# A nanobody against the strand and helix of a Methanocella acetyltransferase

How does a binder hold a site that offers several kinds of chemistry at once? On this GNAT-family acetyltransferase from Methanocella, an acidic loop leads into a β-strand, and beside them lies a helix that mixes hydrophobic and charged side chains. A partner has to bury nonpolar surface here without stranding charges or hydrogen-bonding groups away from water.

The target sequence is: MTDDVPITITPERPDTPDSLALIAELSRYIAPLYPHDSEHGLTPEEMVREGVAFFIIRSNGIPAGCGGVRFQGTEYGEIMRMYIRPEYRGQGLGKIVLKHLEEYSWEHGVKSLRLKTGIYQPEALGLYERLGYRLIPPFGSYRAHPLNRYYEKIRP

The starting nanobody (VHH) is: QVQLQESGGGLVQAGGSLRLSCAASGRTISTKSVGWFRQAPGKEREFVAAIFPLLDSTKYVDSVKGRFTISRDNSKNTVYLEMNSLKPEDTAVYYCGAAEEVLVNKLLPKDVDYWGQGTQVTVSS

The predicted pose of the binder on its target:
């Protein structure tokens, strides 16, 4: 086929079977990197309760990754649960999810996007920095930790 | 609720040019994937061109590449199709279509949630 494989992004509850699988995979990937933090933040149930906007990116109809955002009024949105399955990496899908979360969030009127990530995810750090995210101090209820990094992108 | 209204069709001689407009009302389409499709008599509606705002990219069917250009003006909530070097085989009713789902790189008729009424383009030899 000479055409590109179809790529779509759809909103989805964090507690559907596809969402649960992706979140569990991310948690398994993250856990050995950050033994100081159980981390993943919110459980799928908490994400539903707190109104996290969650999205799945699909390649040819097959779930390839996800990302979500939770708004704090109009002050900022917090990006969370960014994950691309290993077999789909190297195709720019992480950038596509991030750009979608940005457009979704700017449409909802927030002034900036923030996130927490870690030093052992250098590909993620590079992606955020290339797309205009800059380091910030911890925000909300987060505390400083040598392995954590906090980023922000101001609405353009 | 999005309503789409095409305009700019008409009769033109081969080699001529037309610009089609797809004006949206009800809601903004600046974040939506929007495409042009065409249907000649007795044929199925076929893809012509689409604009995908997420990566700011465009796609065209091979037969119109280099001759047609899709663009948008978000301040007017309008998508355009500039058609140059028109050929008799471009004769068709042209439809504007928009998808509610975020589509990154491909827009098929089955993905379209909002269609316009169509505008006739007739290219005489």
């Amino acid at each position: 086929m000479t055409d590109d494989v179809p790529i779509t992004i759809t909103p989805e509850r964090p507690d559907t079977p596809d969402s649960l699988a992706l979140i569990a995979e991310l948690s398994r990937y993250i856990a050995p990197l950050y033994p100081h933090d159980s981390e993943h933040g919110l459980t799928p149930e908490e994400m539903v309760r707190e109104g996290v906007a969650f999205f799945i990116i699909r390649s040819n109809g097959i779930p390839a990754g996800c990302g979500g955002v939770r708004f704090q009024g109009t002050e900022y949105g917090e990006i969370m649960r960014m994950y691309i399955r290993p077999e789909y990496r190297g195709q720019g899908l992480g950038k596509i999810v991030l750009k979608h979360l940005e457009e979704y969030s700017w449409e909802h009127g927030v002034k900036s996007l923030r996130l927490k990530t870690g030093i052992y995810q250098p590909e993620a750090l590079g992606l955020y920095e290339r797309l205009g995210y800059r380091l910030i101090p911890p925000f909300g209820s987060y505390r400083a930790h040598p392995l954590n990094r906090y980023y922000e992108k101001i609405r353009p | 609720q999005v309503q789409l209204q095409e305009s700019g069709g008409g009769l033109v001689q081969a080699g001529g040019s037309l610009r089609l407009s797809c004006a949206a009302s009800g809601r903004t389409i600046s974040t939506k994937s929007v495409g042009w499709f065409r249907q000649a008599p007795g044929k199925e509606r076929e893809f012509v061109a689409a604009i995908f705002p997420l990566l700011d990219s465009t796609k065209y069917v091979d037969s119109v590449k280099g001759r047609f250009t899709i663009s948008r003006d978000n301040s007017k909530n309008t998508v355009y199709l500039e058609m140059n070097s028109l050929k008799p085989e471009d004769t068709a009713v042209y439809y504007c279509g928009a998808a509610e789902e975020v589509l990154v790189n491909k827009l098929l008729p089955k993905d379209v949630d909002y269609w316009g009424q169509g505008t006739q383009v007739t290219v005489s030899s």

Residues are numbered sequentially along each chain, without an antibody numbering scheme. Every structure and every verdict of better or worse comes from computation, and no affinity has been measured. Each mutant is made from the current lead, the best design so far, and is compared with it.

## CDR2 and CDR3 at the target's N-terminal segment

What does p.Lys59Met do in the nanobody's CDR2? The mutant is predicted to bind far worse. Lys59 forms a salt bridge with Asp4 in the target's loop, whereas with methionine the model finds no reliable placement for the nanobody. Methionine has similar reach but no charge, so the lost ion pair is a possible cause. The starting design remains the current lead.

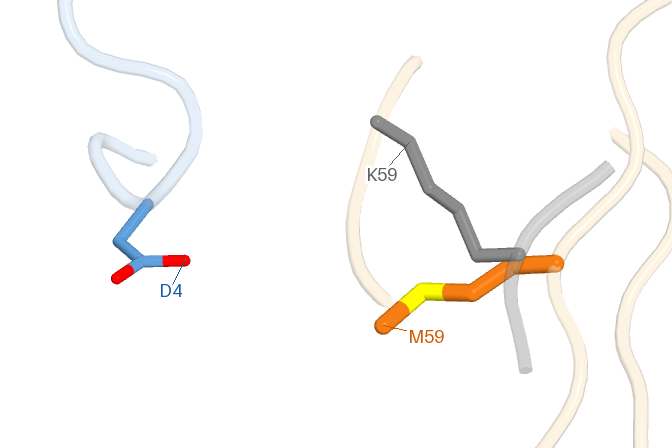
The p.Lys59Met change near target Asp4, with the old side chain in gray, the new one in orange and target residues in blue, as in all the close-ups. These views use one predicted model apiece and draw its polar contacts as dashes; the text follows the consensus of the predictions, so the two can differ.

How does p.Lys106Gln fare in CDR3? It is expected to hurt badly, and Lys106 stays. The lysine pairs with target Asp3 and rests against Pro6, while the mutant's position on the target is uncertain. Glutamine can donate hydrogen bonds but is neutral, which suggests that polarity alone is not enough beside this acidic stretch.

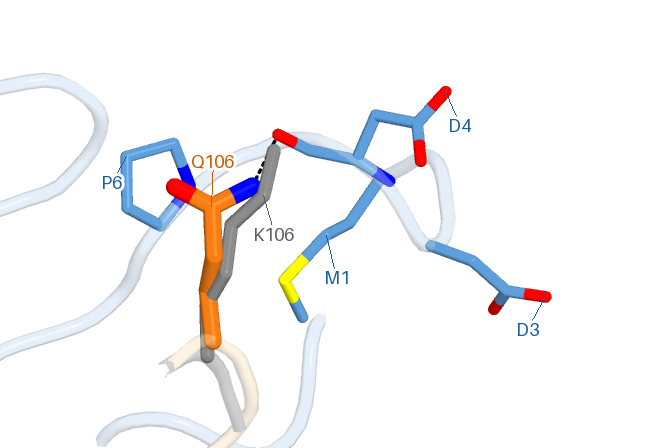
The p.Lys106Gln change with target Met1, Asp3, Asp4 and Pro6.

What follows from p.Val104Pro, also in CDR3? It is predicted to destabilize the complex severely, so it is dropped. Val104 makes a main-chain hydrogen bond with Ile7 of the target's strand, and its side chain touches both Ile7 and the helix residue Ile96. No dependable complex emerges with proline. Because proline lacks an amide hydrogen and restricts the backbone, it probably disrupts this strand-like pairing.

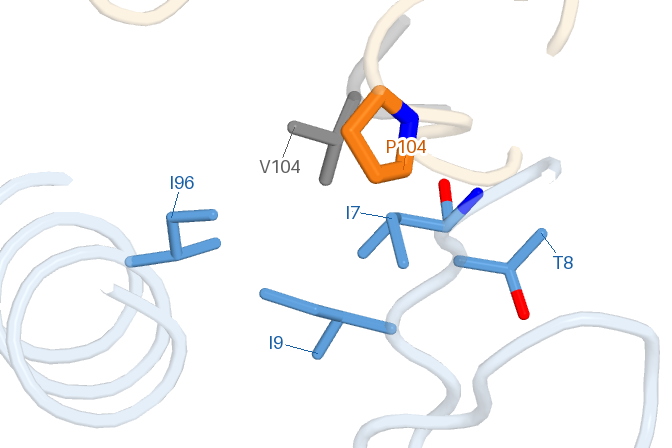
The p.Val104Pro mutant laid onto the earlier design's pose, with target Ile7, Thr8, Ile9 and Ile96.

And what of p.Leu103Phe, one residue earlier? The modelled interaction gets much weaker. Leu103 lies against Thr8 on the target's strand, but the phenylalanine mutant cannot be placed with confidence. Both side chains are hydrophobic, so the likelier problem is shape: a broad, rigid ring may fit poorly here. The current lead is unchanged.

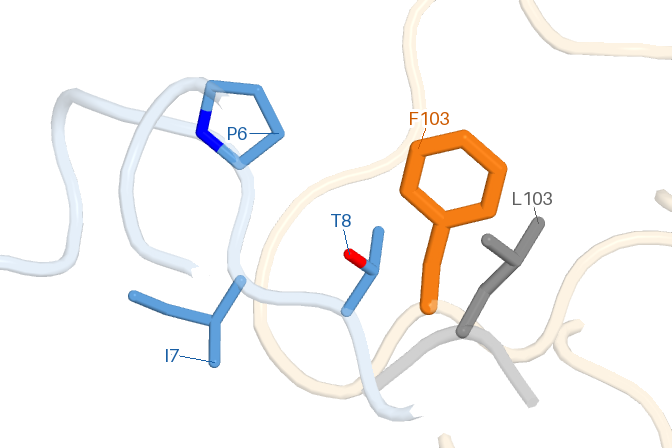
The p.Leu103Phe change with target Pro6, Ile7 and Thr8.

## CDR1 and the helix

What happens with p.Thr31Tyr in CDR1? This mutant is predicted to bind better and becomes the current lead. Thr31 only grazes Glu107 on the target's helix, whereas the longer tyrosine settles against Glu103. An aromatic ring can cover the methylene groups of a glutamate while leaving its carboxylate in water.

Other nanobody residues gain contacts too: Thr28 meets target Glu107, Leu54 reaches Ile96, and Asp56 forms a salt bridge with Lys99. The benefit may therefore come from a closer fit along the helix as well as from the ring itself.

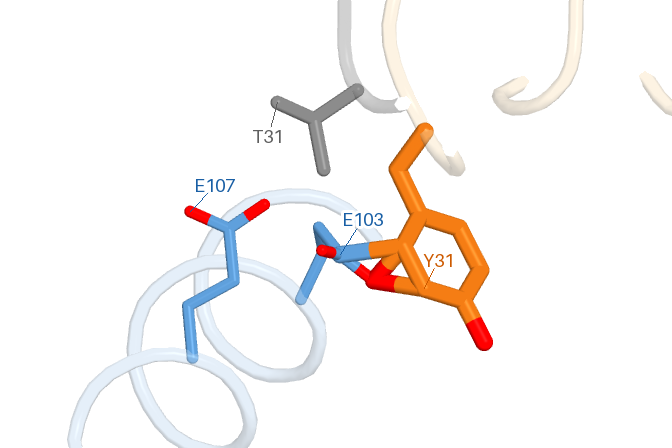
The p.Thr31Tyr change with target Glu103 and Glu107.

## CDR3 along the loop and strand

With Tyr31 in place, what is the effect of p.Lys106Ile? It is predicted to destabilize the complex greatly and is not kept. In the current lead, Lys106 lies against target Asp3 and hydrogen-bonds to the backbone of Asp4. Isoleucine keeps no consistent contact, and the nanobody shifts on the target. Glutamine and isoleucine both remove the positive charge, so this position seems to call for a long side chain with a cationic tip.

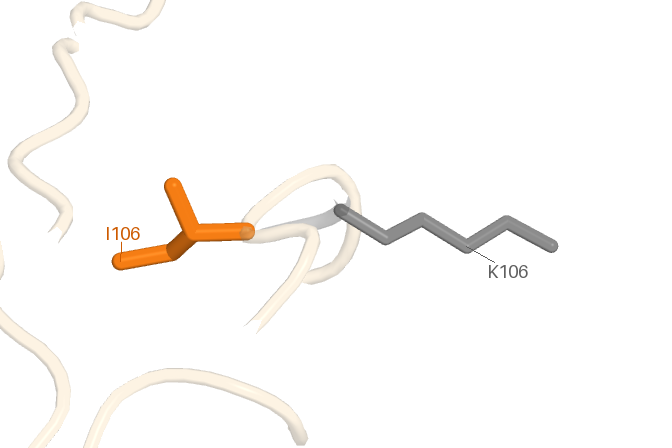
The p.Lys106Ile change, with the old binder laid onto the new pose and no target residue near enough to be drawn.

Does p.Leu103Met make a difference? It does: the modelled interaction gets stronger, and this mutant takes over as the current lead. Leu103 now only brushes target Ile7 and Thr8, while methionine packs against Thr8. Its unbranched, flexible chain can plausibly adapt to the strand's surface in a way that neither leucine nor phenylalanine can, although phenylalanine was tested without Tyr31.

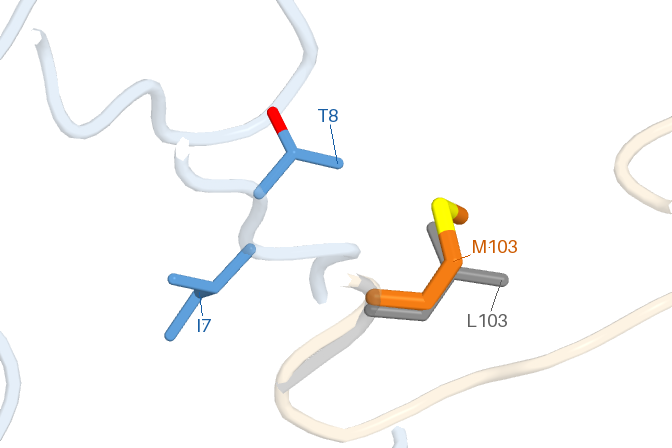
The p.Leu103Met change with target Ile7 and Thr8.

What does CDR3 make of p.Asn105Ser? The mutant is predicted to bind much worse, so Asn105 remains. The asparagine hydrogen-bonds to the backbone of target Val5 and Ile7 and also lies against Ile7. With serine, no trustworthy binding mode appears. Its shorter side chain ends in a single hydroxyl, which probably cannot bridge the two backbone sites as an amide can.

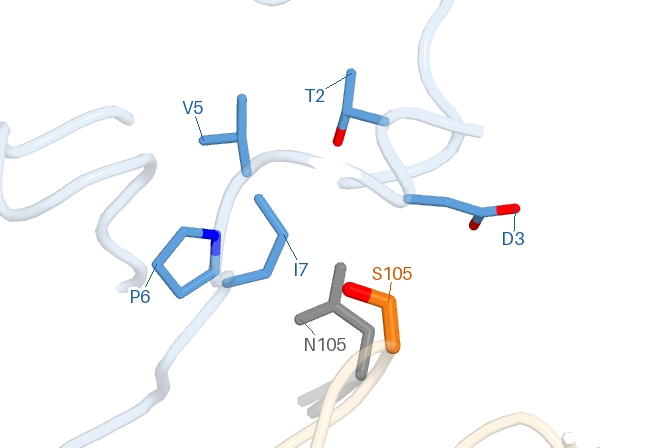
The p.Asn105Ser change with target Thr2, Asp3, Val5, Pro6 and Ile7.

## CDR2 on the helix, CDR3 at the start of the strand

Where does p.Leu54Ala leave the design? This CDR2 change is expected to hurt a great deal and is set aside. Leu54 sits against Lys99 and His100 of the target's helix, with a backbone hydrogen bond to Lys99. Alanine keeps only the His100 contact.

CDR1 adjusts as well. Its Thr28 and Ser30 gain hydrogen bonds to target Glu107, while Tyr31 loses its own hydrogen bond to Glu107 and comes to rest on Tyr104. These new contacts apparently cannot make up for the loss of leucine's nonpolar bulk.

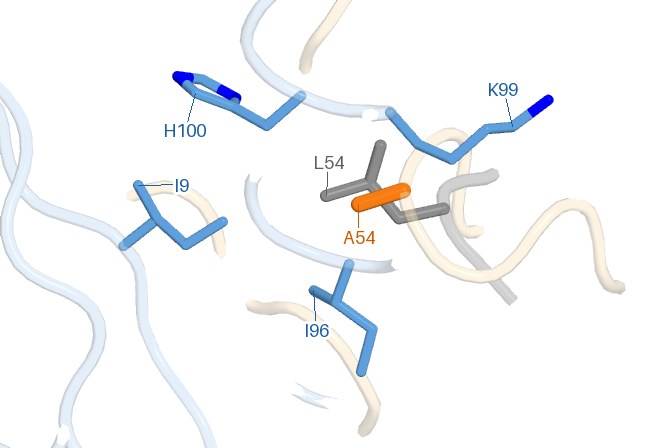
The p.Leu54Ala change with target Ile9, Ile96, Lys99 and His100.

What about a larger side chain there, p.Leu54Arg? The modelled interaction gets far weaker, and the current lead keeps its leucine. The contacts with target Lys99 and His100 give way to a complex too uncertain to interpret. Arginine would bring a positive charge close to Lys99 and a polar group close to Ile96. Together with the alanine result, this suggests that position 54 needs both adequate size and hydrophobic character.

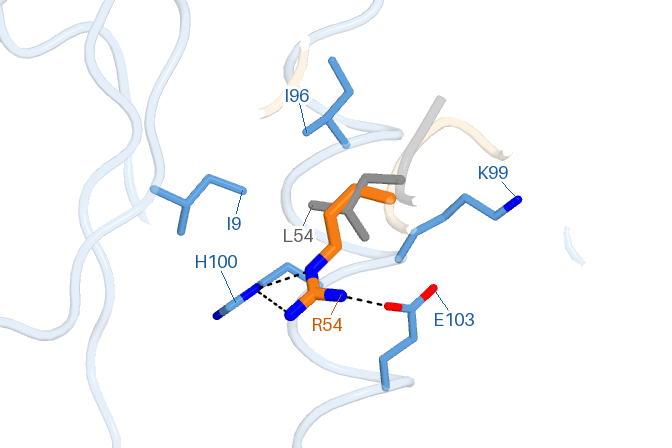
The p.Leu54Arg change with target Ile9, Ile96, Lys99, His100 and Glu103.

Back in CDR3, how does p.Asn105Gly turn out? It is predicted to destabilize the complex substantially and is discarded. Glycine has no side chain to replace the amide that reaches the backbone of target Val5 and Ile7, and the model cannot settle on an arrangement for the two proteins. The added flexibility may also loosen CDR3.

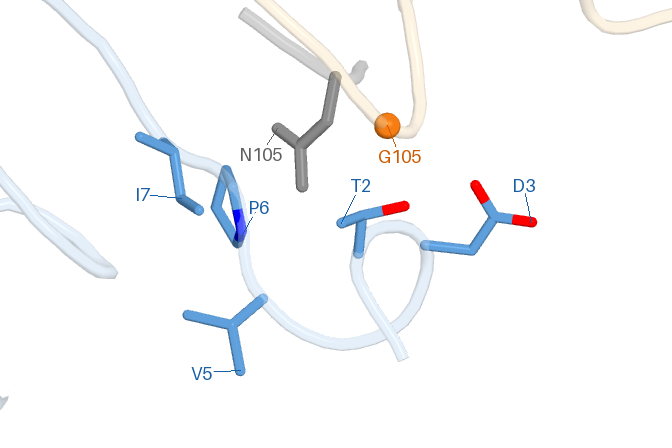
The p.Asn105Gly mutant laid onto the earlier design's pose, with target Thr2, Asp3, Val5, Pro6 and Ile7.

Is p.Asn105Tyr any different? No, it too is predicted to bind far worse, and Asn105 is retained. Where asparagine links target Val5 and Ile7, tyrosine yields no credible docked structure. Its hydroxyl can form hydrogen bonds, but sits at the far end of a bulky ring. The common thread with serine and glycine appears to be the loss of an amide at just the right distance from the target's backbone.

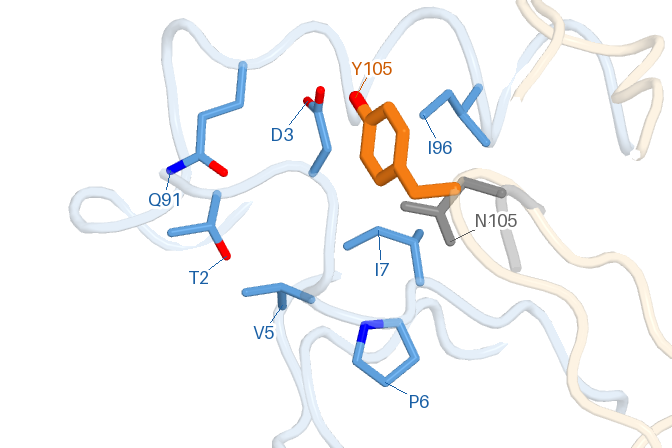
The p.Asn105Tyr change with target Thr2, Asp3, Val5, Pro6, Ile7, Gln91 and Ile96.

What comes of p.Leu55Asn in CDR2? It is expected to hurt considerably, so the current lead stands. Leu55 makes a hydrophobic contact with target Ile96, and the mutant's placement is unreliable. Asparagine is roughly similar in shape, but its amide would have to give up water to face a side chain that offers no hydrogen bonds, a likely reason for the result.

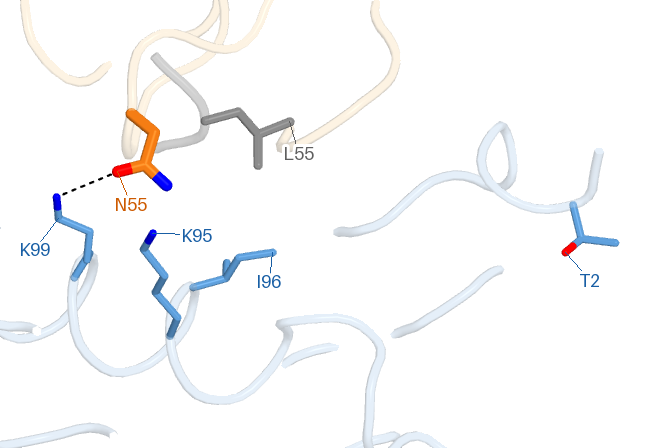
The p.Leu55Asn change with target Thr2, Lys95, Ile96 and Lys99.

## CDR2 near the loop, CDR3 on the strand

How does p.Lys59Met behave now that Tyr31 and Met103 are present? Again the mutant is predicted to bind much worse, and Lys59 stays. This time the lysine has no persistent target contact in the current lead, yet methionine still leaves the binding mode unresolved. The contacts do not explain this result. A broken salt bridge cannot account for both tests, though a longer-range attraction to the acidic loop might.

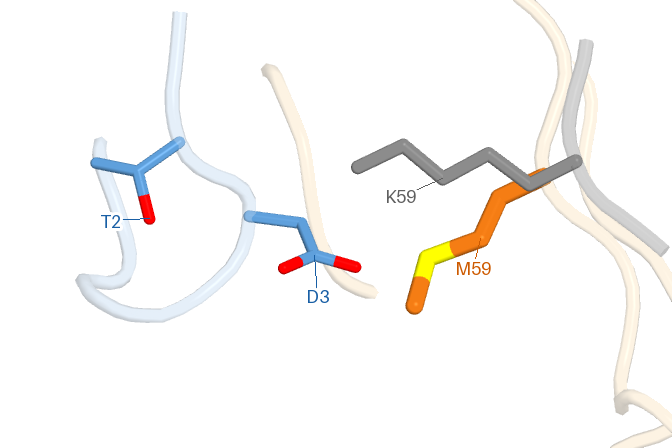
The p.Lys59Met change with target Thr2 and Asp3.

What does p.Glu101Thr bring to CDR3? It is predicted to stabilize the complex, and the change is carried forward. Glu101 lies against target Thr10 without forming a salt bridge, whereas threonine packs against Thr8. Threonine is compact, neutral and β-branched, which may suit an extended backbone and avoid holding an unpaired charge at the interface. The gain comes even though the nanobody's Tyr31 loses its hydrogen bond to target Glu107.

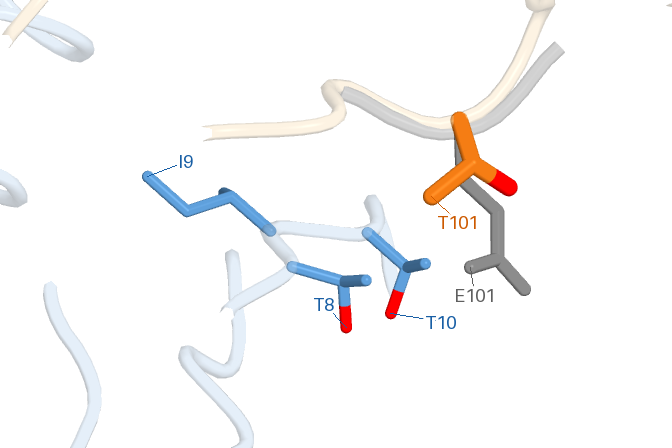
The p.Glu101Thr change with target Thr8, Ile9 and Thr10.

## The resulting interface

The best design overall combines p.Thr31Tyr, p.Glu101Thr and p.Leu103Met. It is predicted to bind far better than the starting nanobody, and its interface is modelled with confidence.

Its sequence is: QVQLQESGGGLVQAGGSLRLSCAASGRTISYKSVGWFRQAPGKEREFVAAIFPLLDSTKYVDSVKGRFTISRDNSKNTVYLEMNSLKPEDTAVYYCGAAETVMVNKLLPKDVDYWGQGTQVTVSS

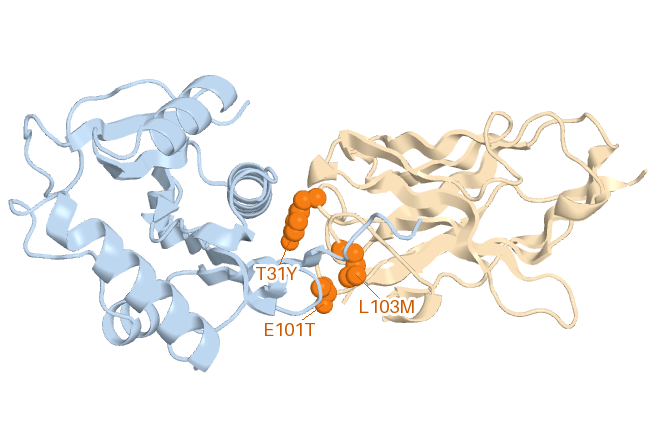
The whole final complex, with the target in pale blue, the nanobody in pale orange and the side chains that differ from the start as orange spheres.

So what does this target want? Along its strand, the predictions favor a CDR3 that pairs backbone to backbone, with nanobody Val102 opposite Ile9 and Val104 opposite Ile7. They favor an asparagine at 105 for the backbone of Val5 and Ile7, and a compact threonine at 101 and a flexible methionine at 103 against Thr8. Near the acidic loop they favor lysines at 59 and 106, which in the final model form a salt bridge with Asp4 and a hydrogen bond to its backbone, respectively.

On the helix, the predictions favor leucines at nanobody positions 54 and 55 against Ile96, with Leu54 also covering Lys99 and His100. They also favor a tyrosine at 31, lying across Glu103 and Glu107. Nanobody Asp56 pairs with Lys99 and Thr28 touches Glu107, though no mutant tests either one.

The changes the predictions disfavor are proline at 104, phenylalanine at 103, loss of the amide at 105, neutral replacements for either lysine, and small, polar or charged residues in place of the CDR2 leucines.